Researcher: The target is a DUF3088 family protein from Permianibacter: MERETLFLLSPNFADTKVGPIPFFCIHCAAVEGMLSYFPELQQLLEVKRIAFPRPRPEVIAVLGEAHQSCPVLAVAKPHPGAQHLLKQSTETGNYFVAGPEAIAAYLAIVYGIAAAHPKMP

The starting binder is a nanobody, numbered sequentially: QVQLQESGGGLVQAGGSLRLSCAASEHDDSIHVVGWFRQAPGKEREFVAAIFLRVDITYYADSVKGRFTISRDNAKRTQYLQMSSLKPEDTAVYYCAAKGGVVGFTDPNYYDYWGQGTQVTVSS

Computed backbone of the complex, before any changes:
Amino acid sequence: MERETLFLLSPNFADTKVGPIPFFCIHCAAVEGMLSYFPELQQLLEVKRIAFPRPRPEVIAVLGEAHQSCPVLAVAKPHPGAQHLLKQSTETGNYFVAGPEAIAAYLAIVYGIAAAHPKMP
Amino acid sequence: QVQLQESGGGLVQAGGSLRLSCAASEHDDSIHVVGWFRQAPGKEREFVAAIFLRVDITYYADSVKGRFTISRDNAKRTQYLQMSSLKPEDTAVYYCAAKGGVVGFTDPNYYDYWGQGTQVTVSS
């Protein structure tokens, strides 16, 4: 992949196991907030907003069946400064960063955006 | 402190090619982006292309997409702008510049380090 790929769930999805109302993923919303704060990222990342139900074929194609949770960032190549944040799919061999905190840290190290504040002053 | 030096400019006929170089005086790990800008007489400095060093990806202005390509040689701390299918509208002084992160990468005001520029003139 030439652009690193960020998978996010589209909001307003149904999950009748939880309730009859529409939902959104709060962790994906945090990453959407990063894209809103740093819109240059949308020019530099391949951002894919996908449907909630599993299977999630676009994620499976890149990361395999075991790693379908969103938000997730598929990584083109490991960067030495970010290697502590990377996981690797045994099925596809691709590297990825899972979850909003790790994604924020990765983006700060690799793309040079502001770091997530560790706590409020 | 890093200093940038462009070279490779000159006179070329329309349809021709040139390769510009941007050499850095020293390695600086805080630099994430090397950008190319150009300025024609009486015009504002405009974004041409950028390379994002930590992800090794490139981004091009629409006006040069498909004609210009950035490459790099990390051992020489040098970035190259290969310009092909040149048009008279590409005539300008070309500058390389560097900055710490991706925010504002198309805006010359966000760049911290600049070369002196190299003239490219494309004749019809």
């Amino acid at each position: 992949m030439e652009r690193e790929t960020l998978f996010l769930l589209s909001p307003n999805f149904a999950d009748t196991k939880v309730g009859p109302i529409p939902f959104f993923c709060i962790h994906c919303a945090a990453v959407e907030g990063m894209l809103s704060y740093f819109p240059e990222l949308q020019q530099l990342l391949e951002v894919k907003r996908i449907a909630f139900p599993r299977p999630r074929p676009e994620v499976i194609a890149v990361l395999g069946e075991a790693h379908q949770s969103c938000p997730v960032l598929a990584v083109a190549k490991p960067h030495p400064g970010a290697q502590h944040l990377l996981k690797q799919s045994t099925e596809t061999g691709n590297y990825f960063v899972a979850g909003p905190e790790a994604i924020a840290a990765y983006l700060a190290i690799v793309y040079g955006i502001a770091a997530a504040h560790p706590k409020m002053p | 402190q890093v200093q940038l030096q462009e070279s490779g400019g000159g006179l070329v006929q329309a349809g021709g090619s040139l390769r510009l170089s941007c050499a850095a005086s020293e390695h600086d790990d805080s630099i994430h982006v090397v950008g190319w800008f150009r300025q024609a007489p009486g015009k504002e400095r405009e974004f041409v292309a950028a390379i994002f060093l930590r992800v090794d990806i490139t981004y091009y202005a629409d006006s040069v997409k498909g004609r210009f390509t950035i490459s790099r040689d990390n051992a020489k701390r040098t970035q190259y702008l290969q310009m092909s299918s040149l048009k008279p509208e590409d005539t300008a002084v070309y500058y390389c510049a560097a900055k710490g992160g991706v925010v504002g990468f198309t805006d010359p005001n966000y760049y911290d380090y600049w070369g002196q520029g190299t003239q490219v003139t494309v004749s019809s």

Modeller: All structures and binding outcomes here are computed, not measured.

Researcher: The first candidate is Tyr59→Gln + Val102→Asn. Binder Tyr59, in CDR2, hydrogen-bonds to target Gln43. Val102, in CDR3, lies against target Leu44 and Tyr111, with a backbone hydrogen bond to the latter.

Modeller: It ranks far worse than the starting design, with no reliable pose. Polar asparagine may suit that hydrophobic patch poorly, though losing the tyrosine could also matter.

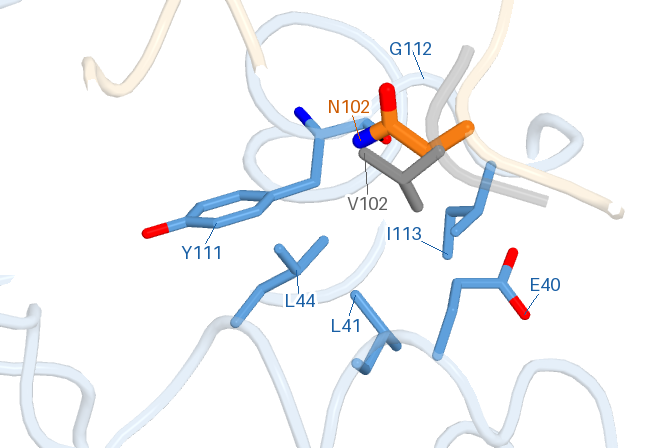
Val102→Asn is shown near target Leu44 and Tyr111, with the old side chain gray, the new one orange and target residues blue. Only one of the repeated predictions is pictured each time, with dashes for its possible hydrogen bonds; the discussion ignores those that don't recur across predictions.

Researcher: What about Arg54→Val + Val55→Trp in CDR2? Arg54 touches target His79 and Val110 and hydrogen-bonds to the Ile109 backbone, while Val55 meets target Tyr111.

Modeller: Predicted binding is far weaker, and the placement is uncertain. Valine may lack arginine's reach, and tryptophan may crowd the interface.

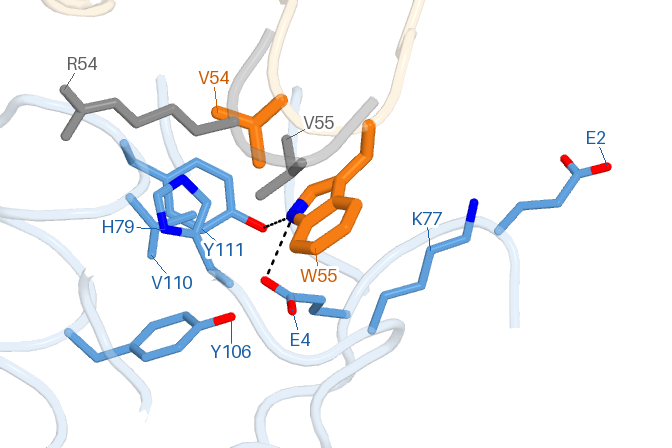
Arg54→Val + Val55→Trp is shown near target His79, Val110 and Tyr111.

Researcher: And Arg54→His + Phe105→Asn? This replaces the same arginine and a CDR3 ring resting against target Glu40, Gln43 and Leu44.

Modeller: That ranks far worse, without a dependable pose. Asparagine probably cannot cover this helical surface as phenylalanine does, but histidine may share the blame.

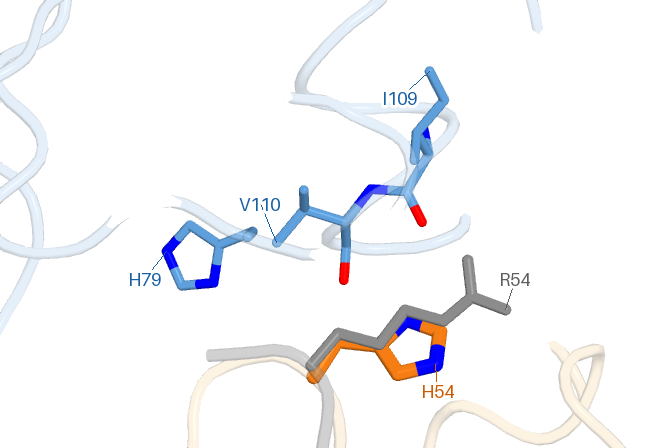
Arg54→His is shown with target His79, Ile109 and Val110.

Researcher: Next is Arg54→Leu + Gly104→Ser. Besides the arginine by target His79, it changes a CDR3 glycine whose backbone hydrogen-bonds to target Glu40.

Modeller: It is predicted to bind more weakly. Leu54 still touches target His79 and Val110 but lacks the bond to Ile109, while Ser104 keeps the backbone bond. Hydrogen bonds from binder Thr58 to target Arg3 and binder Tyr59 to target Gln43 also disappear, suggesting that CDR2 shifts.

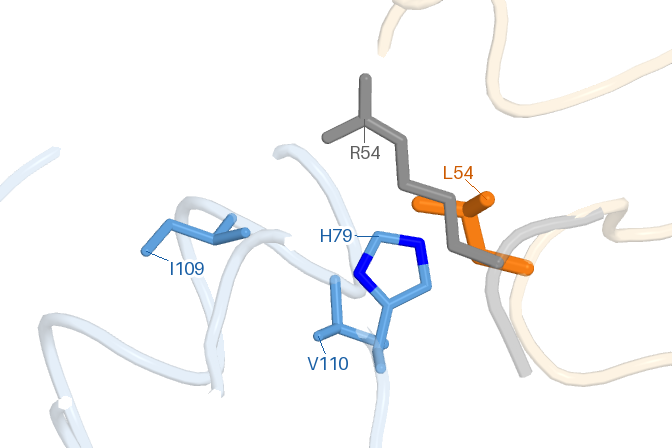
Arg54→Leu is shown with target His79, Ile109 and Val110.

Researcher: How does His32→Tyr + Phe105→His fare? His32, in CDR1, hydrogen-bonds to the target's Ile109 backbone and touches its Tyr111 and Gly112. Phe105 covers target Glu40, Gln43 and Leu44.

Modeller: It ranks worse. Tyr32 keeps those contacts and adds target Val110. His105 touches target Glu40 and hydrogen-bonds to Gln43 but leaves Leu44, and binder Thr58 and Tyr59 again lose their bonds. Reduced hydrophobic contact is a plausible cost.

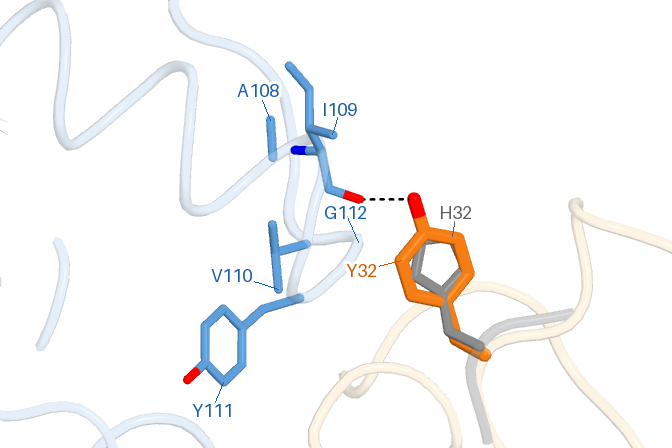
His32→Tyr is shown beside target Ala108 through Gly112.

Researcher: Then comes Phe52→Thr + Val103→Met. Phe52, in CDR2, leans on target Leu44, and Val103, in CDR3, on target Phe38 and Glu40.

Modeller: This is predicted to bind more tightly and becomes the incumbent. Thr52 only grazes target Leu44, while Met103 keeps both of valine's partners. Binder Val55 moves from target Tyr111 to Glu4, and binder Arg54 loses its bond to target Ile109. A smaller residue at 52 may let CDR2 settle differently, but neither mutation is isolated.

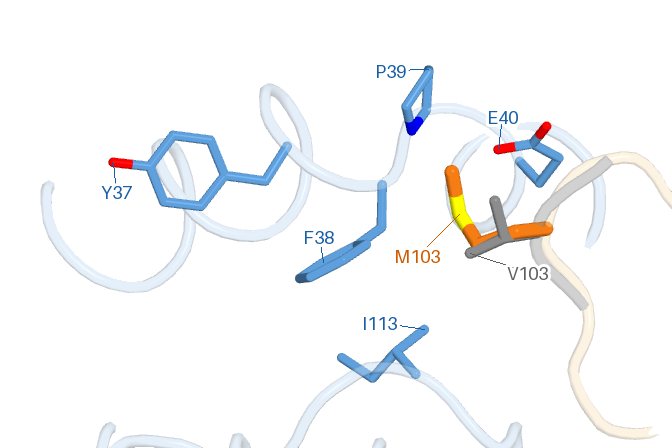
Val103→Met is shown near target Phe38 and Glu40.

Researcher: On that incumbent, what does Gly104→Phe + Phe105→Tyr do? Both old residues contact target Glu40, and the ring also meets Gln43 and Leu44.

Modeller: The candidate ranks far worse, and no trustworthy pose emerges. Position 104 may lack room for a ring, or the added hydroxyl at 105 may fit badly.

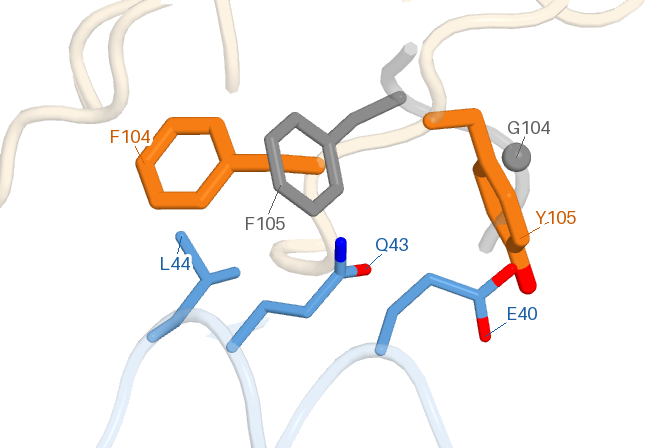
Gly104→Phe + Phe105→Tyr is laid onto the incumbent's pose beside target Glu40, Gln43 and Leu44.

Researcher: And Ile57→Lys + Gly101→Leu? Ile57, in CDR2, sits against target Arg3 and Leu44. Gly101, in CDR3, just brushes target Tyr111 and Gly112.

Modeller: Binding is predicted to be far weaker, with the contacts unresolved. Lysine could bring positive charge near target Arg3, and leucine could crowd CDR3.

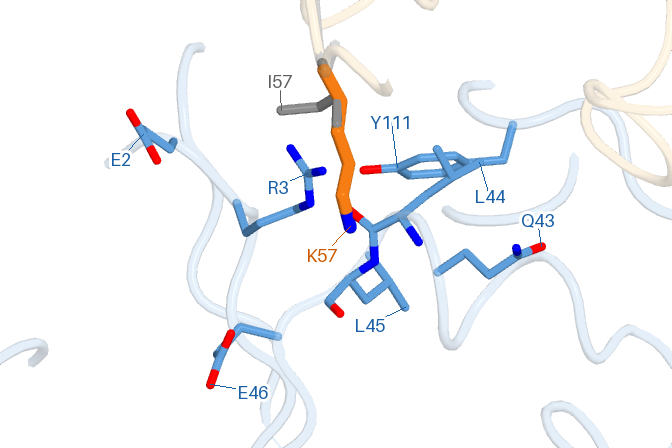
Ile57→Lys is laid onto the incumbent's pose near target Arg3 and Leu44.

Researcher: Consider Met103→Val + Asp107→Asn, both in CDR3. Met103 touches target Phe38 and Glu40, whereas Asp107 has no consistent target partner.

Modeller: It ranks better and is the new incumbent. The restored Val103 touches target Phe38, Asn107 makes no lasting contact, and binder Arg54 regains its bond to target Ile109. Removing a negative charge might help at a site containing glutamates, but the contacts do not establish the cause.

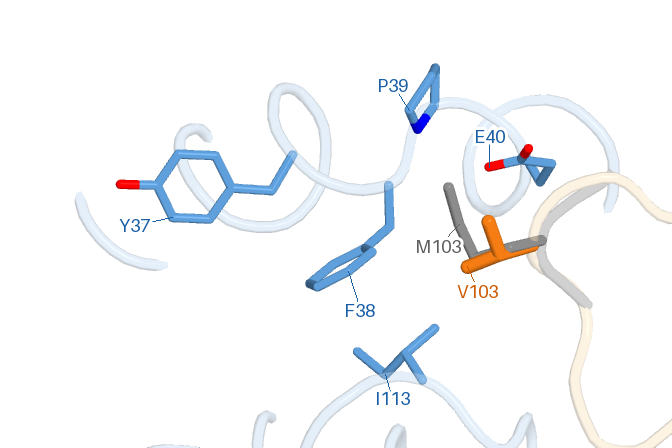
Met103→Val is shown near target Phe38 and Glu40.

Researcher: What follows from His32→Phe + Gly101→Ser? His32 bonds to the target's Ile109 backbone and touches its Tyr111 and Gly112, which Gly101 only skims.

Modeller: Predicted binding is about the same, so the incumbent stays. Phe32 loses the hydrogen bond but lies along target Ile109 through Gly112. Ser101 bonds to the target's Gly112 backbone, and binder Val55 regains target Tyr111. These gains and losses may cancel.

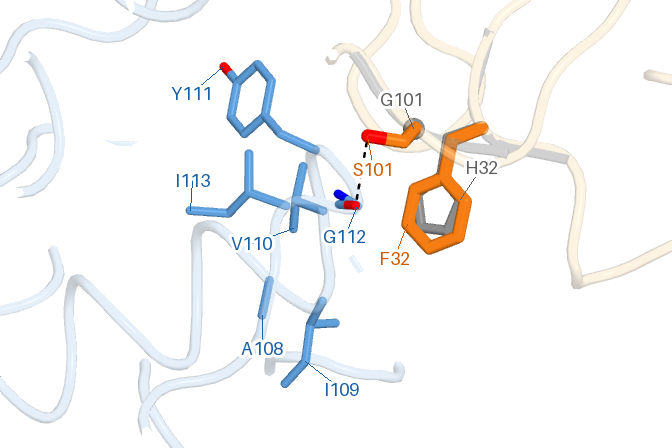
His32→Phe + Gly101→Ser is shown beside target Ala108 through Ile113.

Researcher: Next is Thr58→Tyr + Phe105→Trp. Thr58, in CDR2, bonds through its backbone to target Arg3, and Phe105 spans target Glu40, Gln43 and Leu44.

Modeller: It ranks far worse. Trp105 keeps the same partners, but Tyr58 has no stable contact. Binder Thr52 loses the contact with target Tyr111 that it has in the incumbent, and binder Val55 trades target Glu4 and Val110 for Tyr111. Either larger ring may displace CDR2.

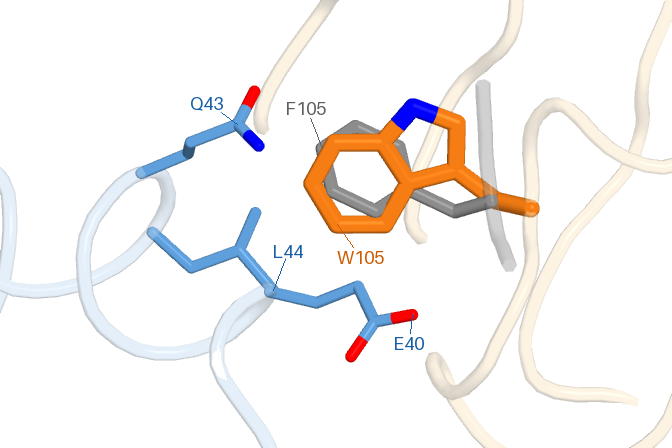
Phe105→Trp is shown with target Glu40, Gln43 and Leu44.

Researcher: How about His32→Thr + Ile57→Lys? These replace the histidine bonded to target Ile109 and the isoleucine against target Arg3 and Leu44.

Modeller: It is predicted to bind far more weakly and cannot be placed reliably. Both candidates with Lys57 fare badly, which casts suspicion on lysine, although each carries another mutation.

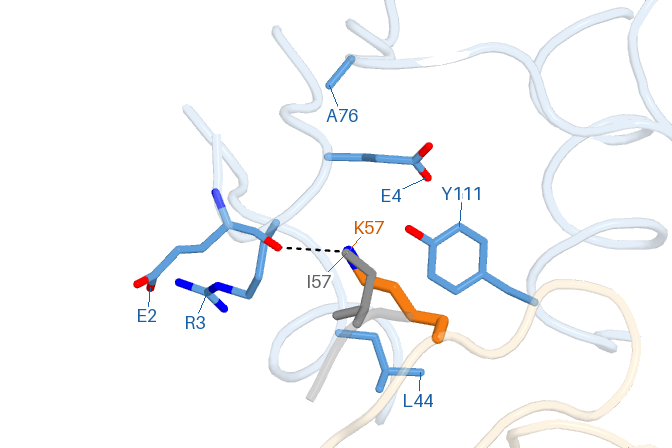
Ile57→Lys is shown near target Arg3, Glu4 and Leu44.

Researcher: And Thr52→Phe + Val103→Thr? Thr52 currently touches target Tyr111, and Val103 touches target Phe38.

Modeller: This ranks far worse. Phe52 returns to target Leu44, which binder Ile57 loses, and binder Val55 swaps target Glu4 for Tyr111. Thr103 scarcely reaches target Phe38 or Glu40. The ring may compete with Ile57, while threonine, though shaped like valine, may be too polar for its aromatic neighbour.

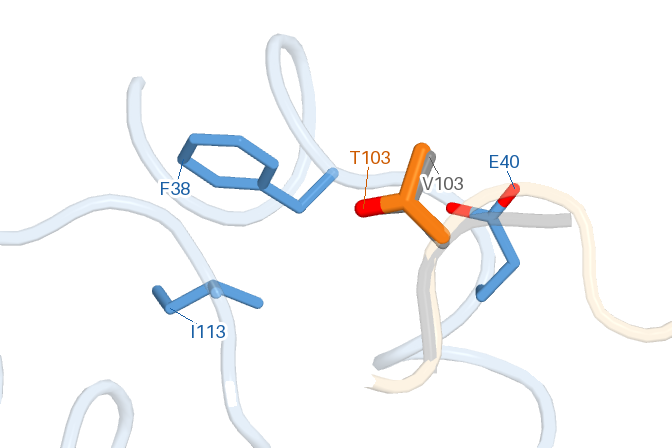
Val103→Thr is shown with target Phe38, Glu40 and Ile113.

Researcher: What of Gly101→Tyr + Gly104→Arg? The first glycine lightly touches target Tyr111 and Gly112, and the second bonds to target Glu40.

Modeller: Far weaker binding is predicted, with no credible pose. Arginine could in principle pair with the glutamate, but this loop may need glycine's small size or flexibility.

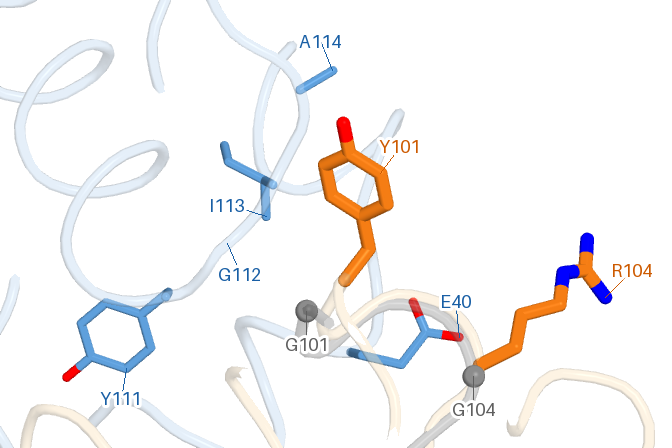
Gly101→Tyr + Gly104→Arg is shown near target Glu40, Tyr111 and Gly112.

Researcher: Take Asp28→Asn + Ile57→Arg. Asp28, in CDR1, has no regular target contact, while Ile57 meets target Arg3 and Leu44.

Modeller: The pair ranks worse. Asn28 remains uninvolved. Arg57 keeps both partners and hydrogen-bonds to the backbones of target Gln43 and Leu44, but puts its positive charge near Arg3. Binder Thr58 loses its bond to that target arginine, and binder Thr52 loses target Tyr111. Repulsion may outweigh the new bonds.

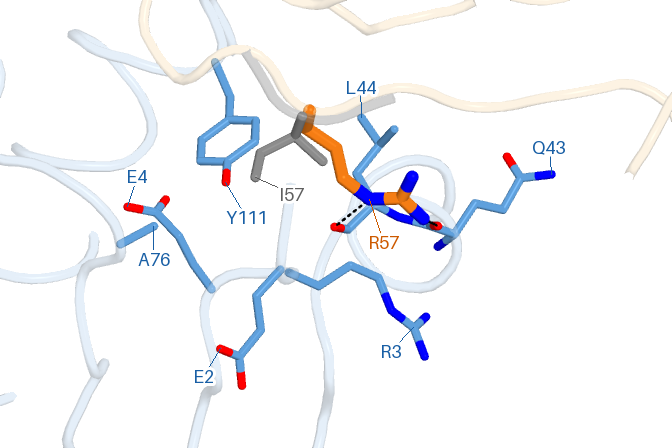
Ile57→Arg is shown near target Arg3, Gln43 and Leu44.

Researcher: What happens with His32→Tyr + Gly104→Pro? His32 bonds to the target's Ile109 backbone, and the Gly104 backbone to target Glu40.

Modeller: It ranks far worse, leaving the pose in doubt. Proline has no amide hydrogen to donate and restricts the backbone, so it probably disrupts the bond to target Glu40. A cost from tyrosine cannot be excluded.

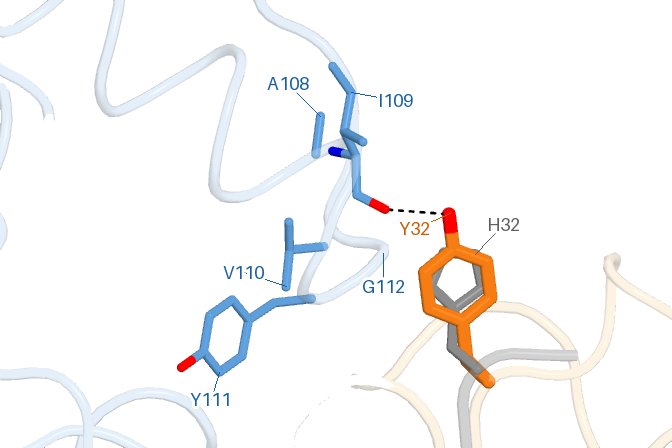
His32→Tyr is shown beside target Ala108 through Gly112.

Researcher: Which design is best overall?

Modeller: The incumbent carrying Phe52→Thr + Asp107→Asn, which has a confidently modelled interface and ranks far better than the start: QVQLQESGGGLVQAGGSLRLSCAASEHDDSIHVVGWFRQAPGKEREFVAAITLRVDITYYADSVKGRFTISRDNAKRTQYLQMSSLKPEDTAVYYCAAKGGVVGFTNPNYYDYWGQGTQVTVSS

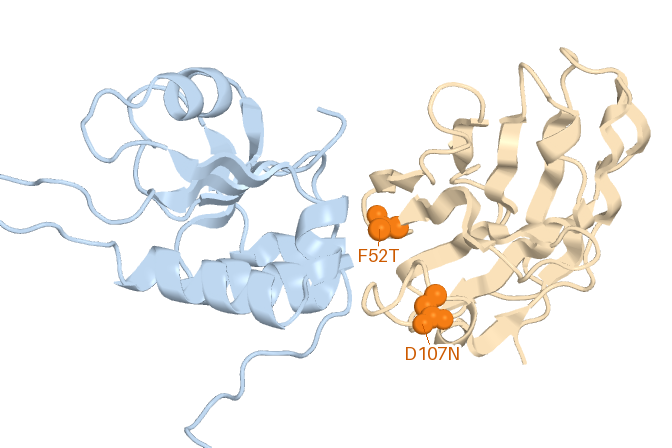
The final complex shows the target in pale blue and the binder in pale orange, with the Phe52→Thr + Asp107→Asn side chains as orange spheres.

Researcher: What does this target want from a binder?

Modeller: Mutations come in pairs here, so individual preferences are inferences. In CDR3, the predictions favor hydrophobic side chains: Val102 against target Leu44 and Tyr111, Val103 against target Phe38, and Phe105 across target Glu40, Gln43 and Leu44. Backbone hydrogen bonds join binder Val102 to target Tyr111 and binder Gly104 to target Glu40. Neutral Asn107 accompanies them without a lasting contact.

In CDR2, they favor small Thr52, long Arg54 reaching target Ile109, and nonpolar Val55 and Ile57, with Thr58 and Tyr59 hydrogen-bonding to target Arg3 and Gln43 respectively. Binder Asp56 forms a salt bridge with target Lys77, which also lies near the like charge of binder framework Arg72, though no candidate probes either. In CDR1, His32 bonds to the target backbone, and phenylalanine is tolerated there alongside Ser101.

The predictions argue against candidates with positive charge at binder position 57, polar replacements at 102, 103 or 105, bulky residues at 55, 58 or 101, a ring larger than phenylalanine's at 105, or any of the tried substitutes for Gly104.